# Shaping a helical minibinder against ribonuclease VapC

The target is ribonuclease VapC from the Terrabacteria group, a member of a family of bacterial RNA-cleaving toxins.

Target sequence: MIVDASALVCIIKGEPERAAILEVLLSAERADTGAPTLVETRLALRSLGLLGQASLNRLLDALQIGVVPFGAEHAERADEAHQLYGRGSGHPAGLNYGDCMAYAVASVEGRRLLFKGNDFIHIDIESAL

Starting binder, 63 residues: MLEKLKKIIASLDKLDKFVDKMMKEDPENEEEWSETMQDLTFALFDVIKLYQEEKAKEKAAAQ

Computed backbone of the complex, before any changes:
């Protein structure tokens, strides 16, 4: 599965969905995150200072979550996703920049997406939840 | 072991809520409360790592 920033942030900040997300990850054989998603997650955790970054690194190590390189095919898919599902497209999903990156990695790699919230429920991507 | 991990995670979620309240009510000790919660979170991640290592050993032994 591909892990979105919303799921990683949820675990580290102790948000209400943490238990459900961890259960999916603990039962999974392989979980990875896209390189842009890693940057997004680090930025979202910046307010927690160095301890937030240390927590992220420790979580990724504990779950053996790898990083998927983001290439030209991912970039093309992300652009298409923004045109189809992005804010201003008319689609109710209203994907932001980071959502498009996570979608593109999951779509190109043919893997399910693990996320928190409703951003991806209206689009053509399989949920890992 | 997974069911025990689920119980630990649920207990930590309840403790997070309590600690948030205590940090508001006892701001002079905010750093101590935050430090304790971080230690517990790191301990949880250490247990998760051990669980994943045991799972990997069982899978390798089955081959």
């Amino acid at each position: 599965m591909i892990v979105d920033a919303s799921a990683l942030v949820c675990i580290i900040k102790g948000e209400p969905e943490r238990a459900a997300i961890l259960e999916v990850l603990l039962s999974a054989e392989r979980a990875d995150t896209g390189a842009p998603t890693l940057v997004e997650t680090r930025l979202a955790l910046r307010s927690l200072g160095l301890l937030g970054q240390a927590s992220l690194n420790r979580l990724l190590d504990a779950l053996q979550i790898g990083v998927v390189p983001f290439g030209a095919e991912h970039a093309e898919r992300a652009d298409e996703a923004h045109q189809l599902y992005g804010r201003g497209s008319g689609h109710p999903a209203g994907l932001n920049y980071g959502d498009c990156m996570a979608y593109a990695v999951a779509s190109v790699e043919g893997r399910r997406l693990l996320f928190k919230g409703n951003d991806f429920i209206h689009i053509d991507i399989e949920s890992a939840l | 072991m997974l069911e025990k991990l689920k119980k630990i995670i649920a207990s930590l979620d309840k403790l997070d809520k309590f600690v948030d309240k205590m940090m508001k009510e006892d701001p002079e000790n905010e750093e101590e409360w935050s430090e304790t919660m971080q230690d517990l979170t790191f301990a949880l991640f250490d247990v998760i790592k051990l669980y994943q290592e045991e799972k990997a050993k069982e899978k390798a032994a089955a081959q």

The site on VapC is mostly helical. Its hydrophobic patch includes Ile11, Leu22, Leu26, Leu59, Ala62 and Leu63, accompanied by the charged Arg18, Glu23, Arg58 and Asp61. The binder lays two helices across it.

All structures and binding outcomes here are computed predictions, not measurements. Each mutant is built from and compared with the parent, the best design so far, and its changes carry forward only if it improves on that parent.

## 1. I9E and D46Q

Is the I9E/D46Q mutant a weaker or stronger partner for VapC?

Result: Much weaker, the prediction says. In the parent, Ile9 on helix 1 rests against the target's Ala19 and Leu22, while Asp46 on helix 2 forms a salt bridge with target Arg58. The mutant cannot be placed reliably. Putting charge against a hydrophobic surface and removing an ion pair could both contribute.

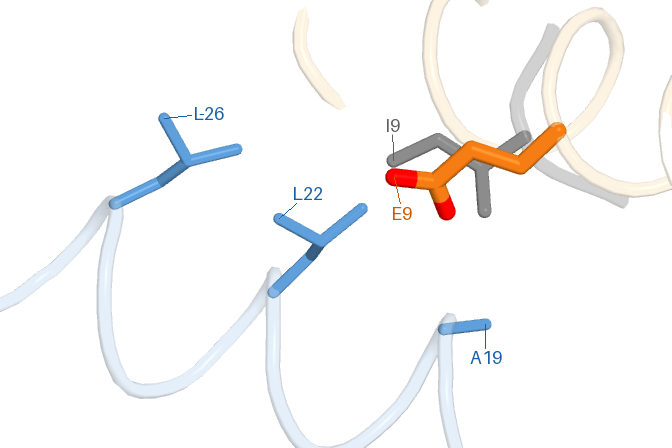
I9E beside target Ala19, Leu22 and Leu26, with the old side chain gray, the new one orange and target residues blue. Each close-up shows one of several predicted models, with close polar atoms joined by dashes; the description keeps to bonds found in a majority of the models.

## 2. D46G and K55F

Do D46G and K55F weaken binding?

Result: Yes, predicted binding is weaker. No dependable binding arrangement emerges. Glycine cannot keep the salt bridge to target Arg58 and may loosen helix 2. Phenylalanine cannot replace the hydrogen bonds that binder Lys55 donates to the backbone of target Leu26 and Ala28.

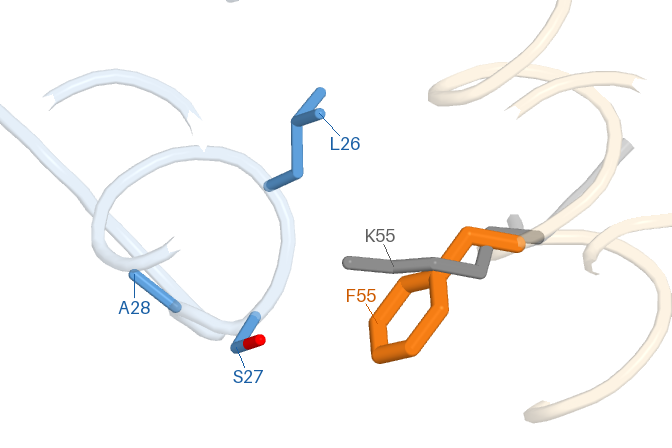
K55F with target Leu26, Ser27 and Ala28.

## 3. K6R and D13I

Is the K6R/D13I mutant a poorer binder than the parent?

Result: No, it is modelled as equivalent. On helix 1, Arg6 keeps the salt bridge to target Glu23 and reaches target Leu26. Binder Ile13 gives up an ion pair with target Arg18 to lie against target Ala19 and Leu22, which binder Ile9 leaves. The exchanges seem to cancel.

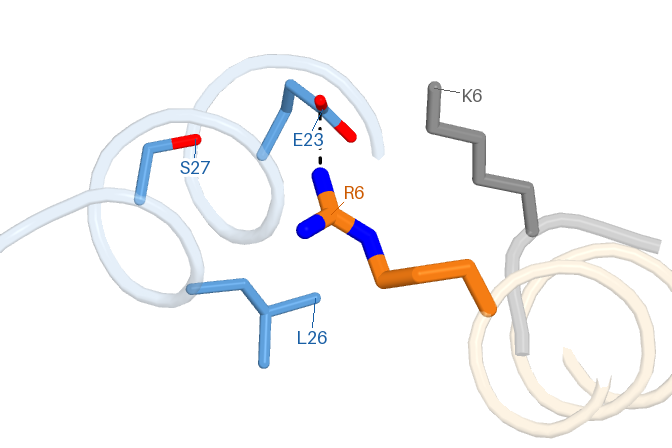
K6R near target Glu23, Leu26 and Ser27, with the parent laid onto the mutant's pose.

## 4. F42W and F45P

How would you describe the impact of F42W and F45P on binding?

Result: Negative, by prediction. The parent's two helix 2 phenylalanines both touch target Arg58, and Phe45 also meets target Ile11 and Leu59. The mutant's position is uncertain. Proline is the natural suspect, since it removes an aromatic ring and disrupts helices, but this pairing cannot separate the changes.

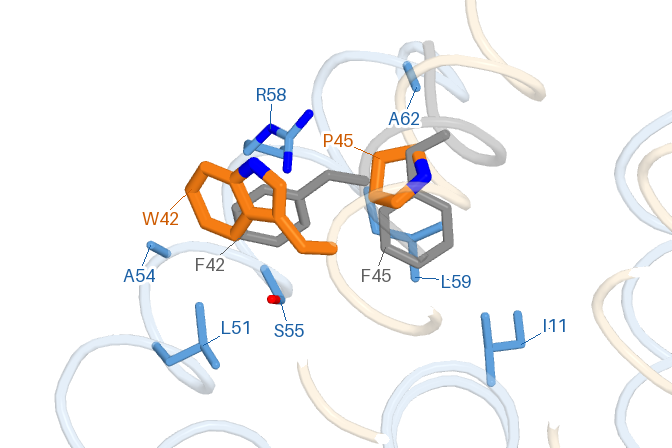
F45P and F42W with target residues including Ile11, Ser55, Arg58 and Leu59.

## 5. Y51F and Q52F

Do Y51F and Q52F make a weaker or stronger partner?

Result: Apparently neither, as modelled. Binder Phe51 leans on target Leu26 just as tyrosine does. Next along helix 2, Phe52 turns glutamine's glancing contact into packing against target Leu26 and Leu63, while binder Phe42 loses target Ala54. The added hydrophobic surface brings no evident advantage.

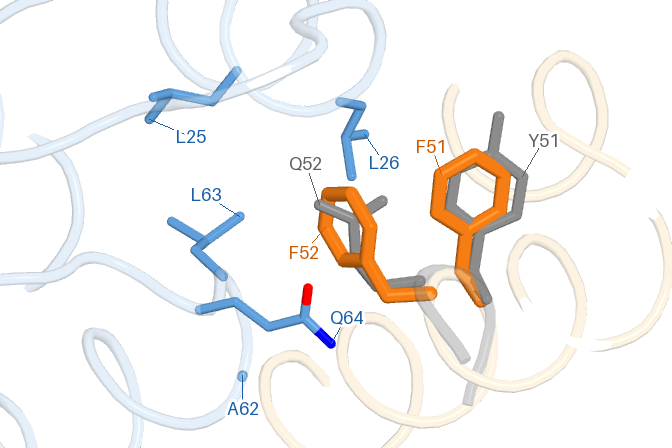
Q52F and Y51F near target Leu26, Ala62 and Leu63.

## 6. F42W and L44M

Do F42W and L44M make this a weaker binder?

Result: No, a far stronger one is predicted, and it becomes the parent. Binder Trp42 still lies against target Ala54 and Arg58 and adds a hydrogen bond to target Ser55, plausibly through its indole NH. Binder Met44 reaches target Arg18, whereas leucine has no consistent partner. Either change, or both, could supply the gain.

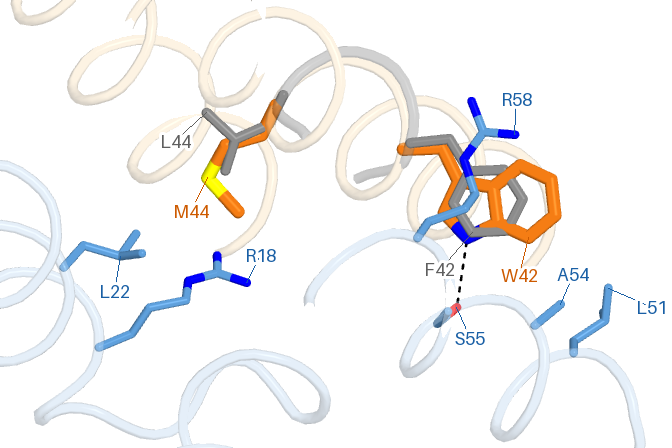
F42W and L44M with target Arg18, Ala54, Ser55 and Arg58.

## 7. F45R and I48V

Is the F45R/I48V mutant a poorer binder than its parent?

Result: Yes, far poorer in the prediction. The parent's Phe45 and Ile48 together cover target Ile11, Leu22, Leu59, Ala62 and Leu63. Arginine brings charge to that hydrophobic patch and valine fills less of it, which may be why no convincing complex forms.

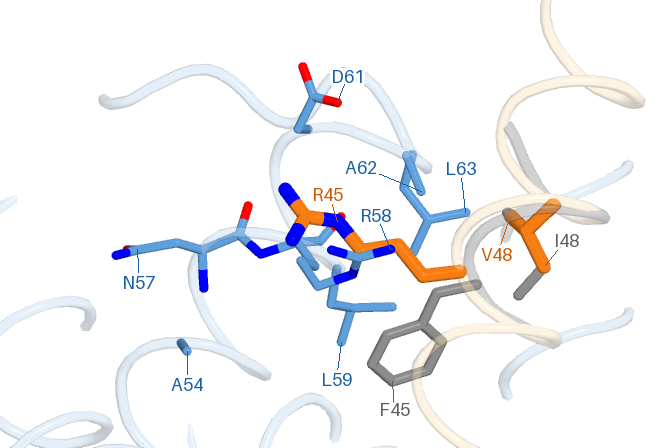
F45R and I48V laid onto the parent's pose, near target Arg58, Leu59, Ala62 and Leu63.

## 8. M23K and W42G

What impact do M23K and W42G have on binding?

Result: A strongly negative one is expected. Binder position 23, on helix 1, makes no lasting contact in either form. Binder Gly42 only grazes target Arg58, and the hydrogen bonds from binder positions 42 and 38 to target Ser55 disappear. Losing the indole is the likelier cause.

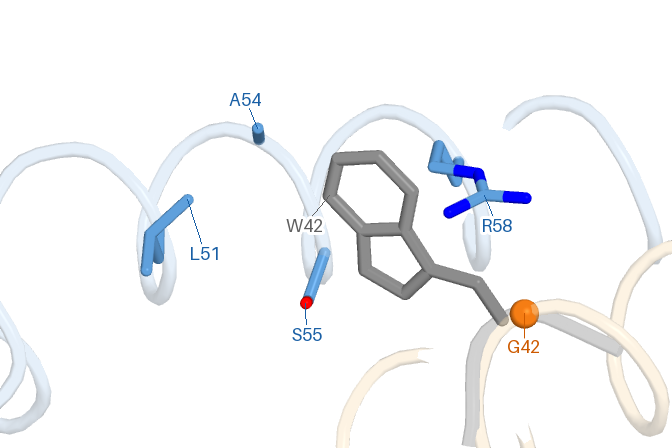
W42G with target Leu51, Ala54, Ser55 and Arg58.

## 9. F45R and Q52K

Is the F45R/Q52K mutant a weaker or stronger partner?

Result: Much weaker, as computed. The parent's Gln52 only brushes the target, whereas its Phe45 sits against target Ile11, Ser55, Arg58 and Leu59. Neither mutant carrying F45R finds a trustworthy placement, suggesting that arginine suits this spot poorly, perhaps also because target Arg58 repels it.

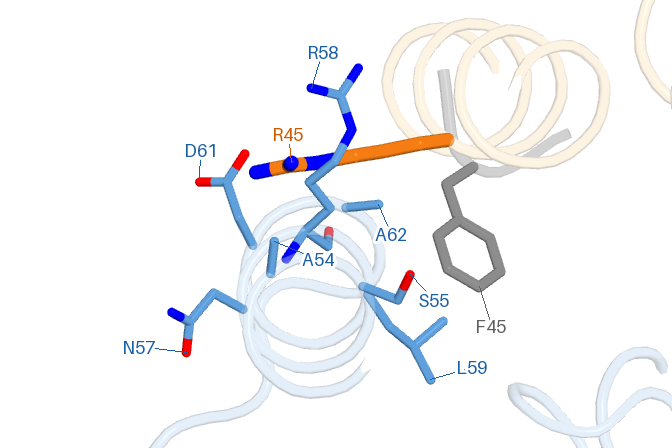
F45R laid onto the parent's pose, near target Ser55, Arg58 and Leu59.

## 10. Q38Y and I48W

Do Q38Y and I48W weaken the binder's hold?

Result: Yes, its predicted hold is far weaker. On helix 2, Tyr38 touches target Leu51 in place of glutamine's hydrogen bond to target Ser55, and Trp48 newly reaches target Ile11 and Leu59. However, binder Lys6, Trp42 and Met44 lose their links to target Glu23, Ser55 and Arg18, respectively. The added bulk may shift the whole fit.

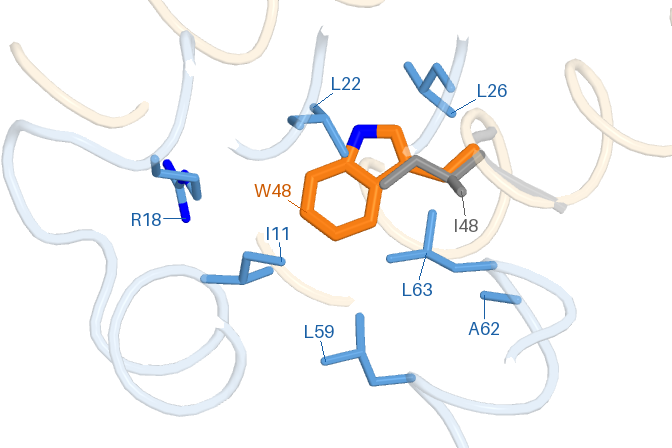
I48W among target Ile11, Leu22, Leu59 and Leu63.

## 11. L15A and Q52M

Is the L15A/Q52M mutant a poorer binder than the parent?

Result: No, it is predicted to be better, and both changes carry forward. Binder Met52 settles against target Leu26 and Leu63, which glutamine hardly reaches. Its flexibility may matter, since phenylalanine touches the same pair in mutant 5 without benefit. Binder position 15 has no regular target contact, though alanine could help indirectly within helix 1.

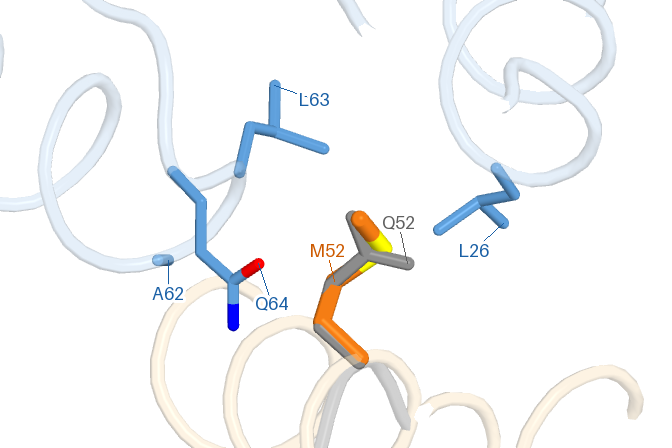
Q52M with target Leu26, Ala62, Leu63 and Gln64.

## 12. D16Q and I48F

How would you describe the effect of D16Q and I48F?

Result: Negligible, the modelling suggests. Binder Gln16 replaces a salt bridge to target Arg18 with a hydrogen bond. Binder Phe48 gains target Ile11 and Leu59 but leaves target Leu26 and Ala62, and binder Phe45 loses target Ile11. Packing seems to be redistributed without improving.

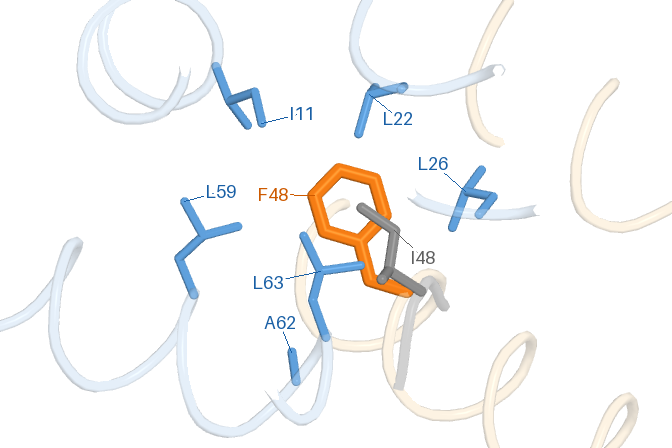
I48F among target Ile11, Leu22, Leu59 and Leu63.

## 13. M37K and E54Q

Is the M37K/E54Q mutant a weaker or stronger partner?

Result: Stronger, by prediction, so it becomes the parent. Neither original helix 2 residue holds a steady contact. Binder Lys37 merely skims target Lys13, and binder Gln54 stays unengaged, so the contacts do not explain the gain.

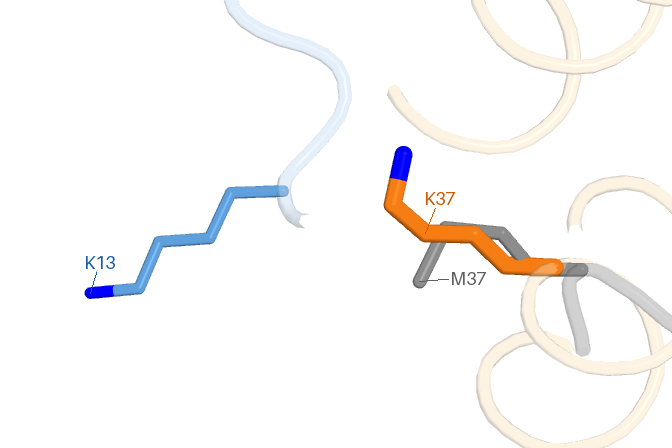
M37K beside target Lys13.

## 14. F45Y and M52V

Do F45Y and M52V make binding weaker?

Result: Yes, computed binding is much weaker. Binder Tyr45 keeps target Ser55, Arg58 and Leu59 but loses target Ile11 and Ile12, perhaps because its hydroxyl fits poorly among nonpolar side chains. Binder Val52 retains methionine's contact with target Leu63 and adds target Gln64.

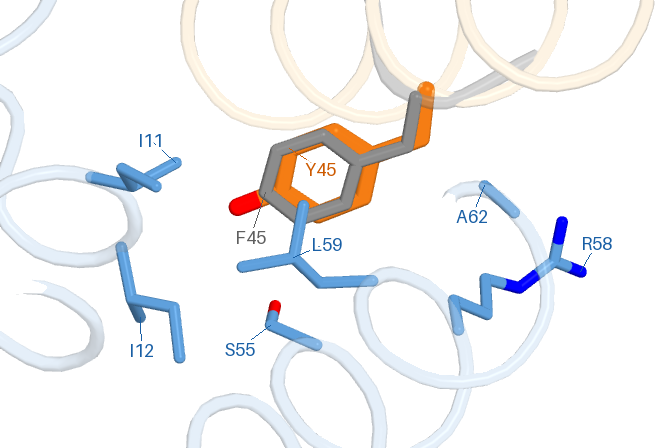
F45Y with target Ile11, Ile12, Ser55, Arg58 and Leu59.

## 15. D13N and D16A

Is the D13N/D16A mutant a poorer binder than the parent?

Result: No, it is predicted to be equivalent. Both helix 1 salt bridges to target Arg18 go: binder Asn13 hydrogen-bonds to it instead, and binder Ala16 scarcely reaches it. The ion pairs may be worth little, or a new contact between binder Met44 and target Leu22 may compensate.

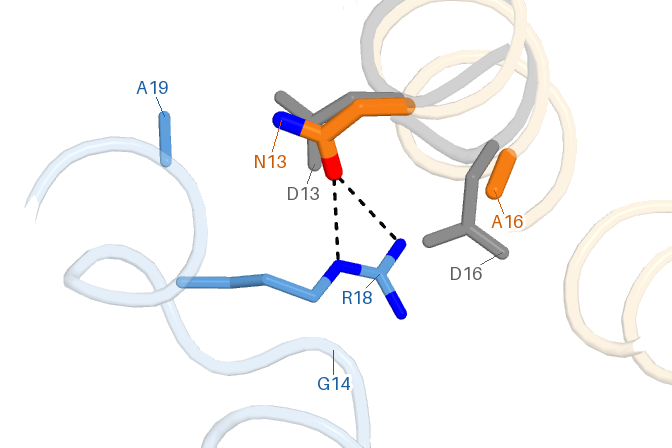
D13N and D16A with target Gly14, Arg18 and Ala19.

## 16. T41I and M52V

What is the impact of T41I and M52V on binding?

Result: Negligible, as predicted. On helix 2, Ile41 only brushes target Ile12 and Arg18, as threonine does. Binder Val52 again meets target Leu63 and Gln64. Its tolerance here points to F45Y as the probable cause of the loss in mutant 14.

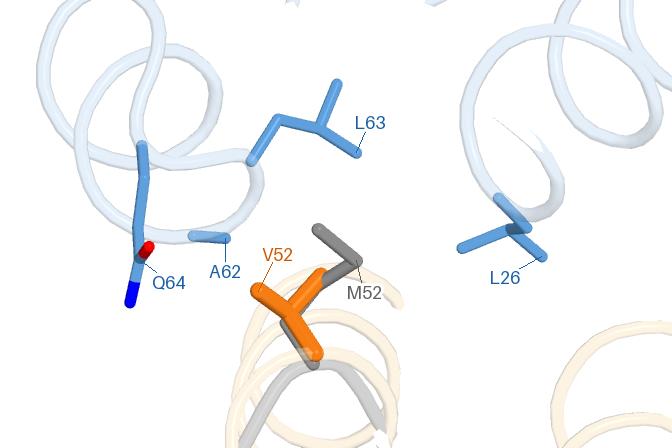
M52V with target Leu26, Ala62, Leu63 and Gln64.

## 17. W42G and Y51F

Is the W42G/Y51F mutant a weaker or stronger partner?

Result: Weaker, it appears from the model. Binder Gly42 makes a backbone hydrogen bond to target Arg58 but gives up tryptophan's contacts with target Leu51, Ala54 and Ser55. Binder Phe51 preserves the contact with target Leu26, so the missing indole again looks responsible.

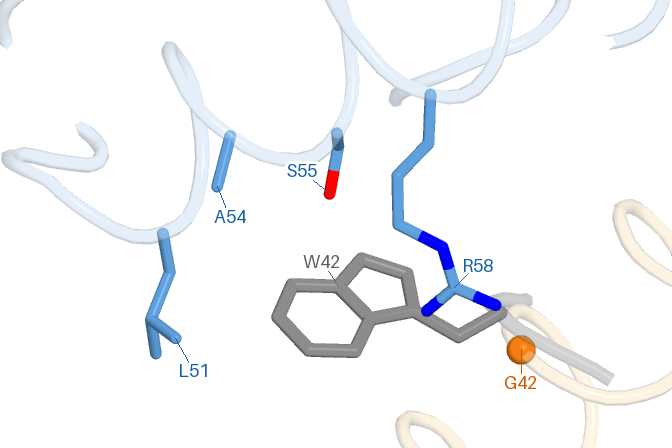
W42G near target Leu51, Ala54, Ser55 and Arg58.

## The resulting design

The best design is mutant 13, which carries L15A, M37K, F42W, L44M, Q52M and E54Q. Its interface is modelled with confidence, and its predicted binding is far better than the starting binder's.

Final sequence: MLEKLKKIIASLDKADKFVDKMMKEDPENEEEWSETKQDLTWAMFDVIKLYMEQKAKEKAAAQ

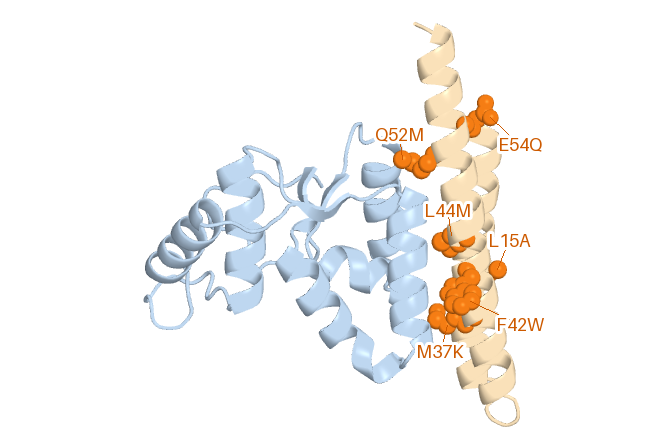
The final complex, with the target pale blue, the binder pale orange and side chains that differ from the start as orange spheres.

## What does VapC want from a binder?

The predictions favor a hydrophobic face on helix 2. Binder Phe45 covers target Ile11, Ile12 and Leu59, while binder Ile48 meets target Leu22, Ala62 and Leu63, with phenylalanine apparently tolerated in its place. Binder position 42 suits tryptophan, which combines broad packing with a hydrogen bond to target Ser55, also a partner of binder Gln38. Flexible methionines at binder positions 44 and 52 reach target Arg18 and Leu63, though neither change is tested alone.

Around this core, the favored design pairs its Lys6 with target Glu23 and its Lys49 with target Asp61. Its Tyr51 rests on target Leu26, and its Lys55 bonds to the nearby target backbone. The salt bridges to target Arg18 appear replaceable.

The predictions disfavor mutants with arginine, proline or even tyrosine at binder position 45, or glycine at 42. They also argue against enlarging 38 and 48 together, and against removing binder Asp46 while putting a charge at 9 or a phenylalanine at 55.